# Refining a nanobody against a YciI family protein

Target, a YciI family protein from Ohtaekwangia sp. (possibly a single domain of it): MFFLYKLIPPRPTFAQDMTDQERTIMQEHIVYWTNLINARTGVLFGPVFDPGGVWGLGILETDSLEAAENICREDPAVKTGLNTFQVMQMHIGQIRA

Starting nanobody, numbered sequentially rather than by an antibody scheme: QVQLVETGGGLVQAGGSLRLSCAASGNIESIIIMGWFRQAPGKQRELVAAITIAGNTVYADSVKGRFTISRDNTKGSVYLQMNSLKPEDTAVYYCAAQTWDRNAYLNRYWGRGTQVTVSS

This is the structural model for those sequences.
Amino acid sequence: MFFLYKLIPPRPTFAQDMTDQERTIMQEHIVYWTNLINARTGVLFGPVFDPGGVWGLGILETDSLEAAENICREDPAVKTGLNTFQVMQMHIGQIRA
Amino acid sequence: QVQLVETGGGLVQAGGSLRLSCAASGNIESIIIMGWFRQAPGKQRELVAAITIAGNTVYADSVKGRFTISRDNTKGSVYLQMNSLKPEDTAVYYCAAQTWDRNAYLNRYWGRGTQVTVSS
Repeated sequence: MFFLYKLIPPRPTFAQDMTDQERTIMQEHIVYWTNLINARTGVLFGPVFDPGGVWGLGILETDSLEAAENICREDPAVKTGLNTFQVMQMHIGQIRA
Repeated sequence: QVQLVETGGGLVQAGGSLRLSCAASGNIESIIIMGWFRQAPGKQRELVAAITIAGNTVYADSVKGRFTISRDNTKGSVYLQMNSLKPEDTAVYYCAAQTWDRNAYLNRYWGRGTQVTVSS
């Protein structure tokens, strides 16, 4: 099953004005998702340049919604309380090799 | 590594205009956000304006309607057009670039800064 992960910043300007402490947490977040990609649980991740404010995207392959939610709650960005998240089931129609 | 060089600062009378330029060099393909911060004497450095590689802009409330950030379509350059300048805009203005490289490292780079002085 595939899931869309939306990482919601604490403010619309977050990507542009992170403090040094916030940047440290976001570096840990990047390491977390890089490990998910290497384990093939993560499909992709990165920032979405939304006109209303930059937010984070992730795509997961897991056995259930509960498994996806548990993975997202363990993200350092979420676990520290810096960001919130949403998770939704999705379908991959096509993906390149 | 990214290097940033600012130009265009100087002395101007209140109500005047200046245009700041910032040229990036080095690993510019990793840049995802460029912007301008400023620091006045005795104050903390603050965001003035930023622009993403997708063209999303953000402005500090104190400069909205007076300042415009833009980027060069062909180079890693960013500009700040500053109109209707006030003495409160007096500060050192720093160019900044935020990168996300292939090693999954998130970095921010700073220029050396350019002085803007607005006389009353």

Every structure and binding effect described here is a computed prediction, not a measurement.

## Candidate 1

What does isoleucine in place of the binder's Trp100 do?

Result: The candidate is predicted to bind far more weakly than the starting design, which remains the incumbent. In CDR3, Trp100 rests against the target's Ile30, Phe45, Gly46 and Pro47. Isoleucine yields no reliable docked structure, suggesting that this nonpolar patch needs a broad ring.

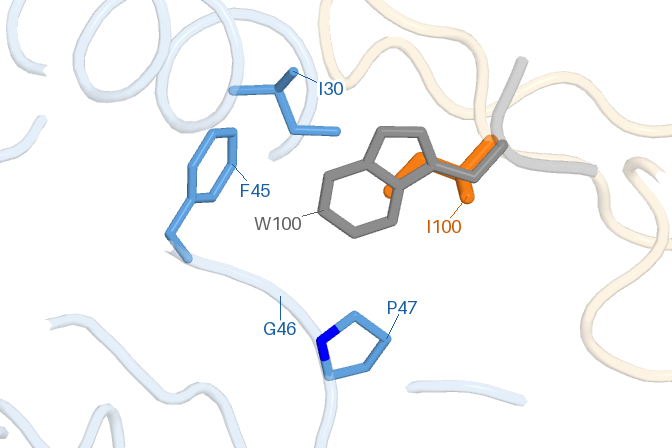
Isoleucine (orange) in place of Trp100 (gray), overlaid on the earlier pose, with target Ile30, Phe45, Gly46 and Pro47 (blue). In every panel, a dashed line is a polar contact in that particular model; the description keeps to bonds found in a majority of the models.

## Candidate 2

How does arginine fare in place of the binder's Leu106?

Result: It underperforms badly in silico and is dropped. This CDR3 leucine packs against target Ile30 while its backbone hydrogen-bonds to Arg23 and Gln27. The variant cannot be placed with confidence; a positive charge beside target Arg23 is a plausible cause.

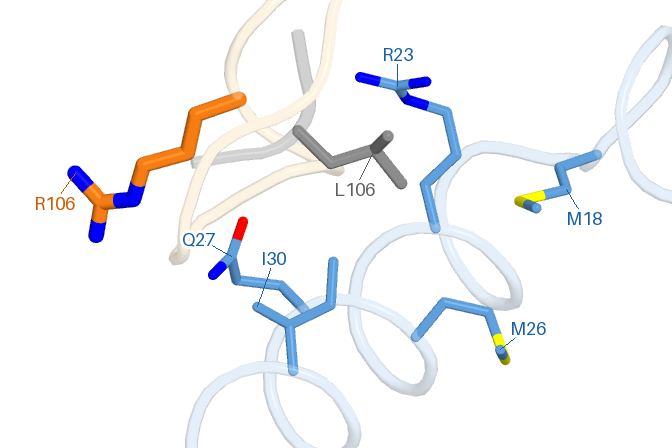
Arginine in place of Leu106, overlaid on the earlier pose, near target Arg23, Gln27 and Ile30.

## Candidate 3

What about aspartate in place of Thr52, in the binder's CDR2?

Result: The substitution is predicted to improve binding, and this candidate becomes the incumbent. Both residues lie against target Phe49. Nearby, binder Asn56 gives up a hydrogen bond to the target's Asp50 backbone and meets Pro51, while binder Ala54 leaves Phe49. Aspartate may settle the loop differently, though the contacts do not clearly explain the gain.

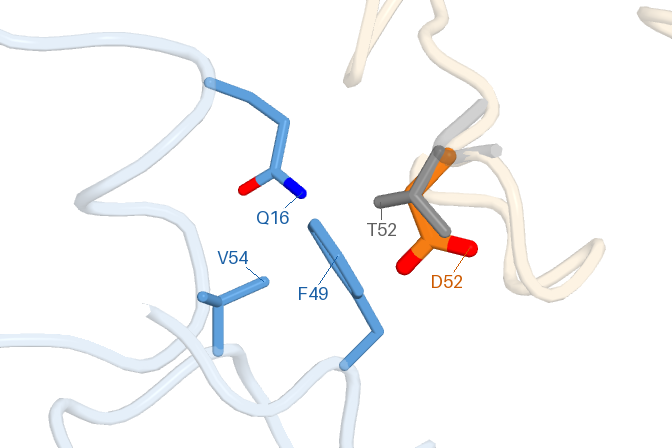
Aspartate in place of Thr52, with target Gln16, Phe49 and Val54.

## Candidate 4

How does methionine compare in place of the binder's Asp52?

Result: This is a much poorer predicted binder, so aspartate stays. Methionine still touches target Phe49, and binder Ala54 returns to it, but binder Asn56 loses the incumbent's hydrogen bond to the Phe49 backbone. The longer side chain may disturb the loop shape that supports this bond.

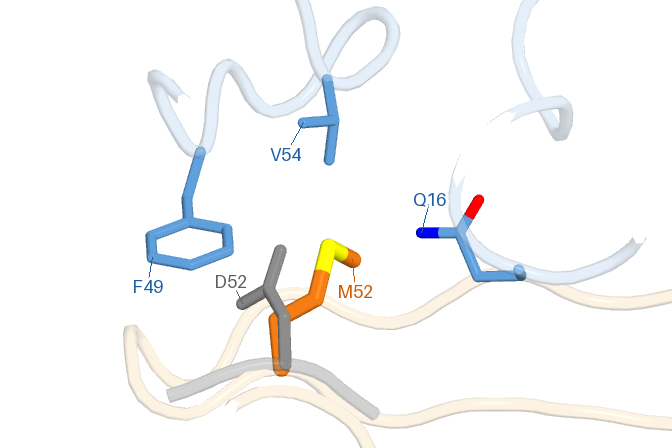
Methionine in place of Asp52, with target Gln16, Phe49 and Val54.

## Candidate 5

What follows from glutamine in place of Asn107, in the binder's CDR3?

Result: Predicted binding is essentially unchanged, and the incumbent stands. Asparagine grazes target Arg23, and glutamine grazes Gln27 as well. Binder Tyr105 picks up target Ile30 and Val31 as binder Leu106 releases Ile30, a trade that may simply even out.

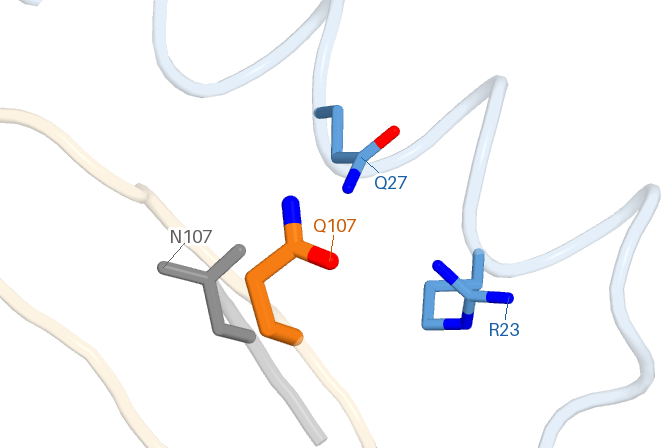
Glutamine in place of Asn107, with target Arg23 and Gln27.

## Candidate 6

What happens with glutamate in place of the binder's Trp100?

Result: It is predicted to impair binding and is not kept. Glutamate only brushes target Ile30 and Pro47, losing Phe45 and Gly46 altogether. A smaller, charged side chain seems a poor cover for this nonpolar surface.

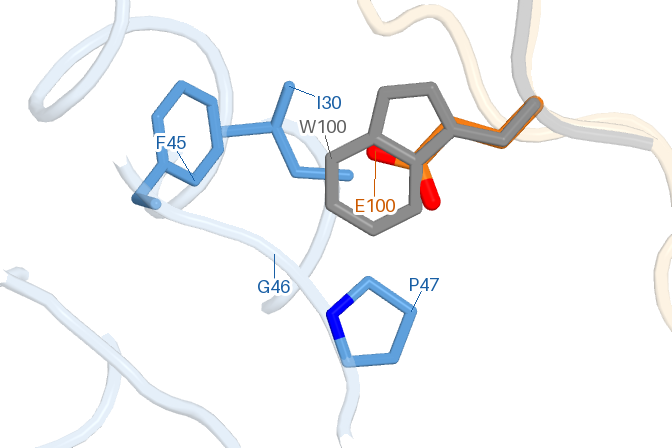
Glutamate in place of Trp100, with target Ile30, Phe45, Gly46 and Pro47.

## Candidate 7

How does the binder respond to asparagine in place of Asp52, valine in place of Ile53 and histidine in place of Leu106?

Result: The combination is predicted to bind much more weakly and is discarded. Both CDR2 positions stay on target Phe49, joined by binder Ala54. Histidine retains leucine's packing with target Met18 and Ile30 and its backbone bond to Gln27. These contacts neither explain the drop nor single out a substitution.

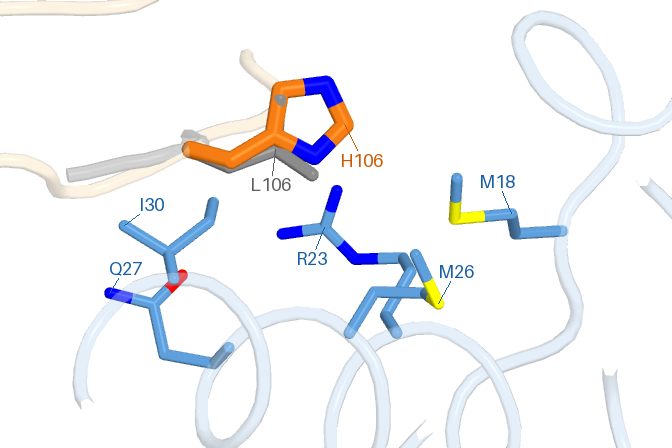
Histidine in place of Leu106, with target Met18, Gln27 and Ile30.

## Candidate 8

What does valine do in place of Ile33, in the binder's CDR1?

Result: The candidate underperforms in silico, so isoleucine stays. Isoleucine spans target Ala15 and Gln16, whereas valine, one carbon smaller, reaches only Gln16. New packing between binder Arg108 and target Arg23 apparently does not compensate.

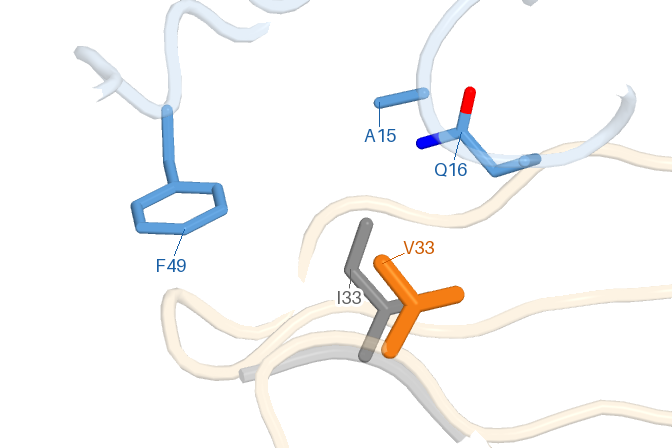
Valine in place of Ile33, with target Ala15 and Gln16.

## Candidate 9

What comes of giving the binder serine in place of Glu29, asparagine in place of Ala104 and isoleucine in place of Tyr105?

Result: This is a better predicted binder, and all three substitutions enter the incumbent. Ala104 packed against target Thr34; asparagine meets Ile30 and bonds through its backbone to Gln27. Ile105 skims Gln27 where tyrosine had no lasting contact, and position 29 has none either way. Binder Ala54 also gains target Phe49, and Leu106 gains Arg23. A closer CDR3 fit along the target helix may help, but no single substitution can be credited.

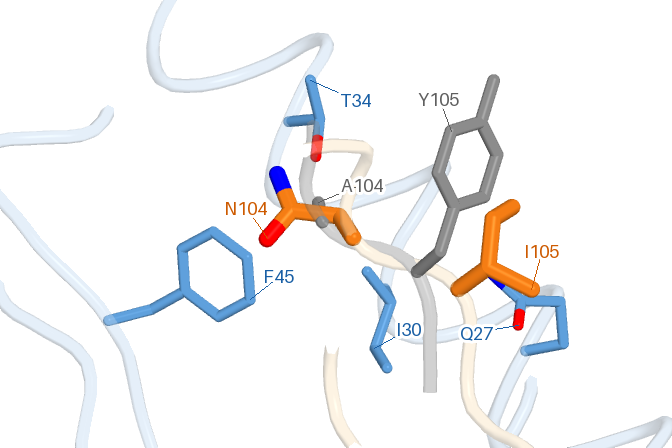
Asparagine in place of Ala104 and isoleucine in place of Tyr105, with target Gln27, Ile30 and Thr34.

## Candidate 10

How does the binder fare with tyrosine in place of Ile53, glutamate in place of Gln98 and threonine in place of Leu106?

Result: Together they are predicted to impair binding, and none is kept. Tyrosine stays on target Phe49. Glutamate exchanges a hydrogen bond to the target's Ala15 backbone for a salt bridge with Arg23. Threonine adds a bond to target Gln27 but loses leucine's packing against Arg23, Met26 and Ile30. That loss may outweigh the polar gains, though the effects cannot be separated.

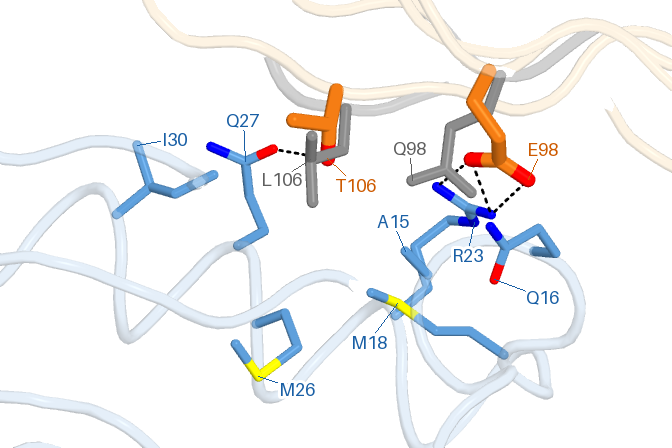
Threonine in place of Leu106 and glutamate in place of Gln98, with target Ala15, Arg23, Met26, Gln27 and Ile30.

## Candidate 11

What about glutamate in place of the binder's Asn107?

Result: Binding is predicted to be weaker, and the incumbent holds. Asparagine has no stable contact here, while glutamate hydrogen-bonds to target Gln27. However, binder Asn104 and Leu106 lose their backbone bonds to Gln27, and Asn104 leaves target Ile30. Binder Ile105 takes up both target residues, but the rearranged loop appears to fit less well.

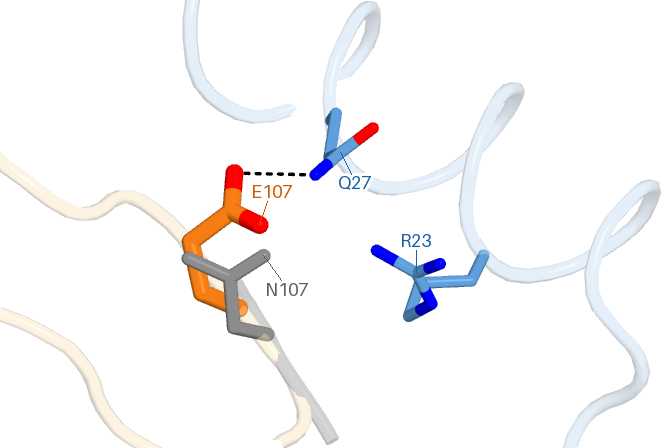
Glutamate in place of Asn107, with target Arg23 and Gln27.

## Candidate 12

What does valine in place of the binder's Ile53 do on its own?

Result: It performs about the same in silico and is not adopted. Valine keeps the packing against target Phe49, although binder Ala54 loses its own. Either branched side chain seems adequate, which hints that candidate 7's drop involved its other substitutions.

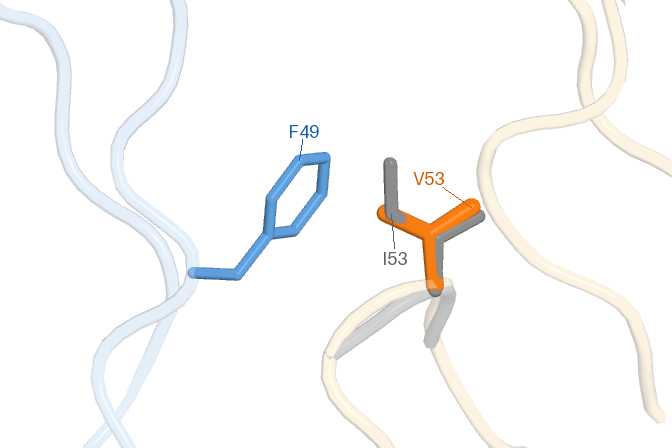
Valine in place of Ile53, with target Phe49.

## Candidate 13

What happens when the binder has asparagine in place of Asp52, leucine in place of Asn56 and leucine in place of Ile105?

Result: The candidate is a far poorer predicted binder and is set aside. Leu56 packs against target Phe49, Asp50 and Pro51, but lacks asparagine's hydrogen bond to the Phe49 backbone. Binder Ile32 also leaves Phe49, while positions 52 and 105 keep their contacts. The missing bond may matter, as may Asn52, shared with candidate 7; neither is isolated.

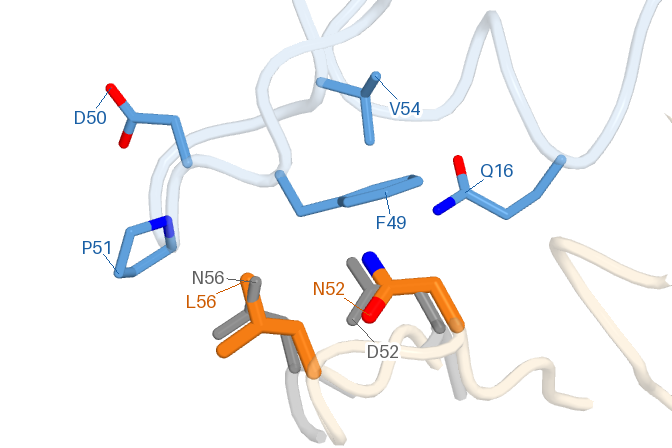
Leucine in place of Asn56 and asparagine in place of Asp52, with target Phe49, Asp50 and Pro51.

## Candidate 14

How does methionine do in place of Ala54, in the binder's CDR2?

Result: It is predicted to impair binding, so alanine remains. Both residues touch target Phe49, and the extra bulk finds no new partner. The contacts offer no clear reason for the decline.

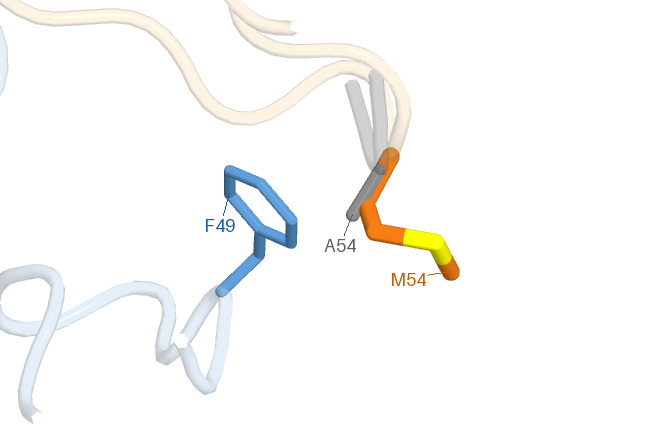
Methionine in place of Ala54, with target Phe49.

## Candidate 15

What does isoleucine in place of the binder's Trp100 do in the current incumbent?

Result: It underperforms in silico, and tryptophan stays. Packing against target Ile30, Phe45 and Pro47 shrinks to a glancing touch on Ile30. Binder Arg108 also loses its bond to the target's Gln16 backbone, though framework Leu47 gains contact with that residue. Hydrophobicity alone appears insufficient without the ring's reach.

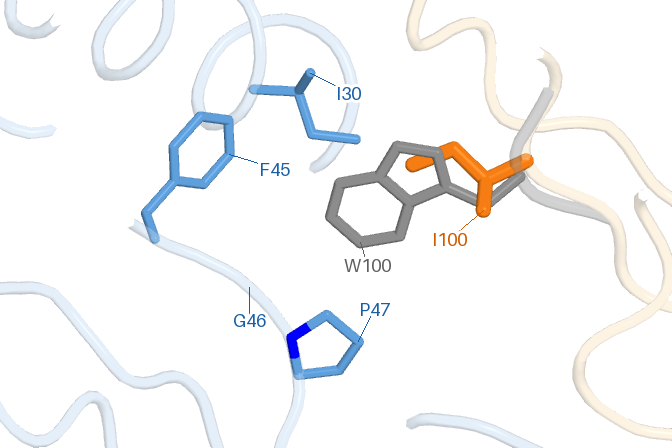
Isoleucine in place of Trp100, with target Ile30, Phe45 and Pro47.

## Candidate 16

How does the binder fare with leucine in place of Ile33, asparagine in place of Gln98 and glycine in place of Leu106?

Result: Predicted binding is far weaker, and the incumbent is retained. Leu33 loses target Ala15, and Asn98 only skirts Ala15 and Arg23, without glutamine's hydrogen bond. Glycine surrenders packing against target Arg23, Met26 and Ile30, and its backbone bonds to Arg23 instead of Gln27. Binder Asn104 also loses Gln27 and Ile30. Removing the side chain at 106 plausibly loosens CDR3, but any of the three could contribute.

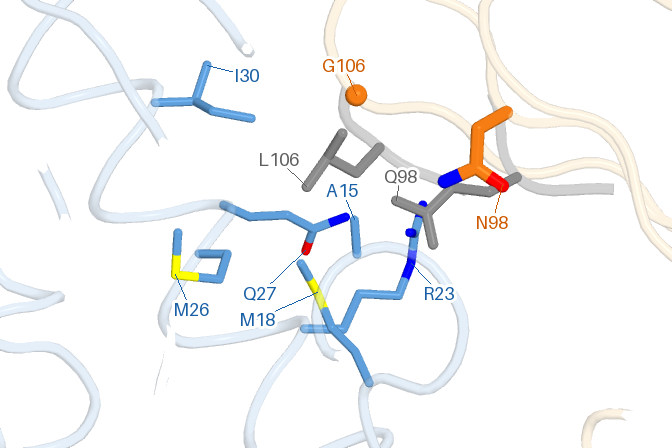
Glycine in place of Leu106 and asparagine in place of Gln98, with target Ala15, Arg23, Met26, Gln27 and Ile30.

## Candidate 17

What follows from tryptophan in place of the binder's Asn104?

Result: The candidate underperforms by a wide margin in silico and is dropped. The backbone bond to target Gln27 survives, but packing moves from Ile30 to Thr34 and Phe45. Binder Trp100 gains target Gly46, while Leu106 loses Arg23 and Ala54 loses Phe49. A second large ring may shift the binder's seating.

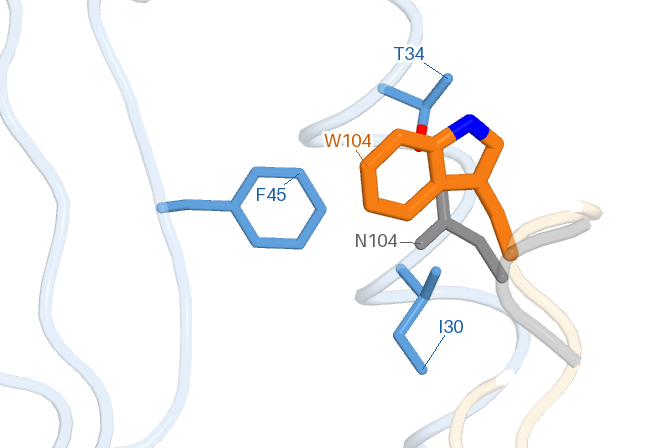
Tryptophan in place of Asn104, with target Ile30, Thr34 and Phe45.

## Candidate 18

What does leucine do in place of Gln98, in the binder's CDR3?

Result: The candidate is predicted to bind more tightly and becomes the incumbent. Leucine gives up glutamine's hydrogen bond to the target's Ala15 backbone and only lightly touches Ala15 and Arg23. Meanwhile, binder Leu106 gains a backbone bond to Arg23, so the benefit may be indirect, through the loop's shape.

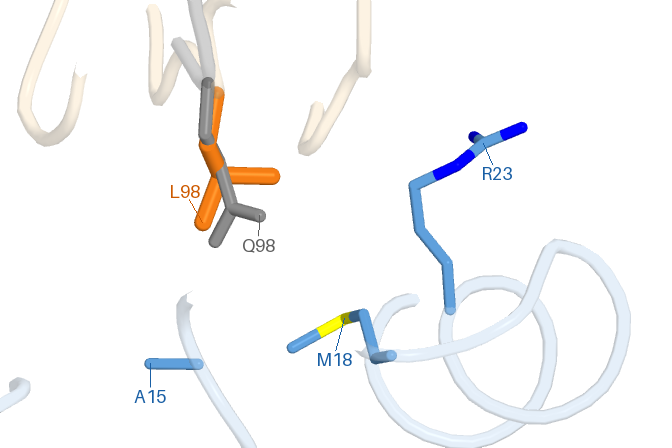
Leucine in place of Gln98, with target Ala15, Met18 and Arg23.

## What does this target want from a binder?

The best design overall is candidate 18: QVQLVETGGGLVQAGGSLRLSCAASGNISSIIIMGWFRQAPGKQRELVAAIDIAGNTVYADSVKGRFTISRDNTKGSVYLQMNSLKPEDTAVYYCAALTWDRNNILNRYWGRGTQVTVSS

It carries Ser29, Asp52, Leu98, Asn104 and Ile105, has a confidently modelled interface, and is predicted to bind far more tightly than the starting nanobody.

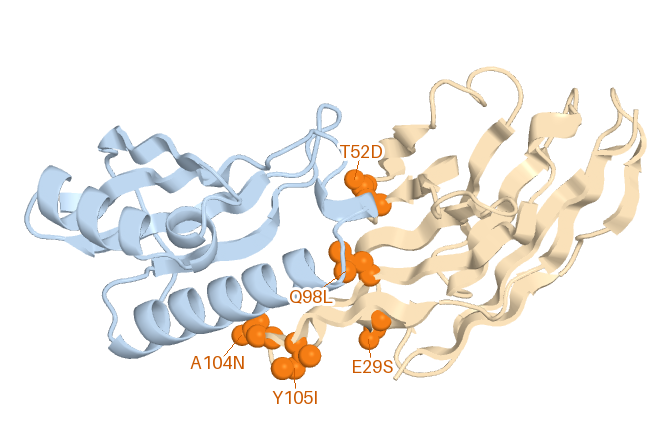
The final complex, with the target pale blue, the binder pale orange and side chains that differ from the start as orange spheres.

In CDR3, the predictions favor a broad aromatic at 100, over target Ile30, Phase45 and Pro47's nonpolar patch, and leucine at 106, against target Arg23 and Ile30. They prefer compact asparagine to tryptophan at 104 and leucine to glutamine at 98. Backbone bonds from binder 104 and 106 to target Gln27 appear worth preserving.

Around target Phe49, they favor aspartate at binder 52, isoleucine or valine at 53 and alanine at 54, with Asn56 bonding to the target backbone. Binder Ile33 suits target Ala15 and Gln16.

They disfavor smaller side chains at binder 33 and 100, bulky ones at 52, 54 and 104, arginine at 106 and glutamate at 107. A new hydrogen bond or salt bridge is no guarantee of better predicted binding when existing contacts are lost with it.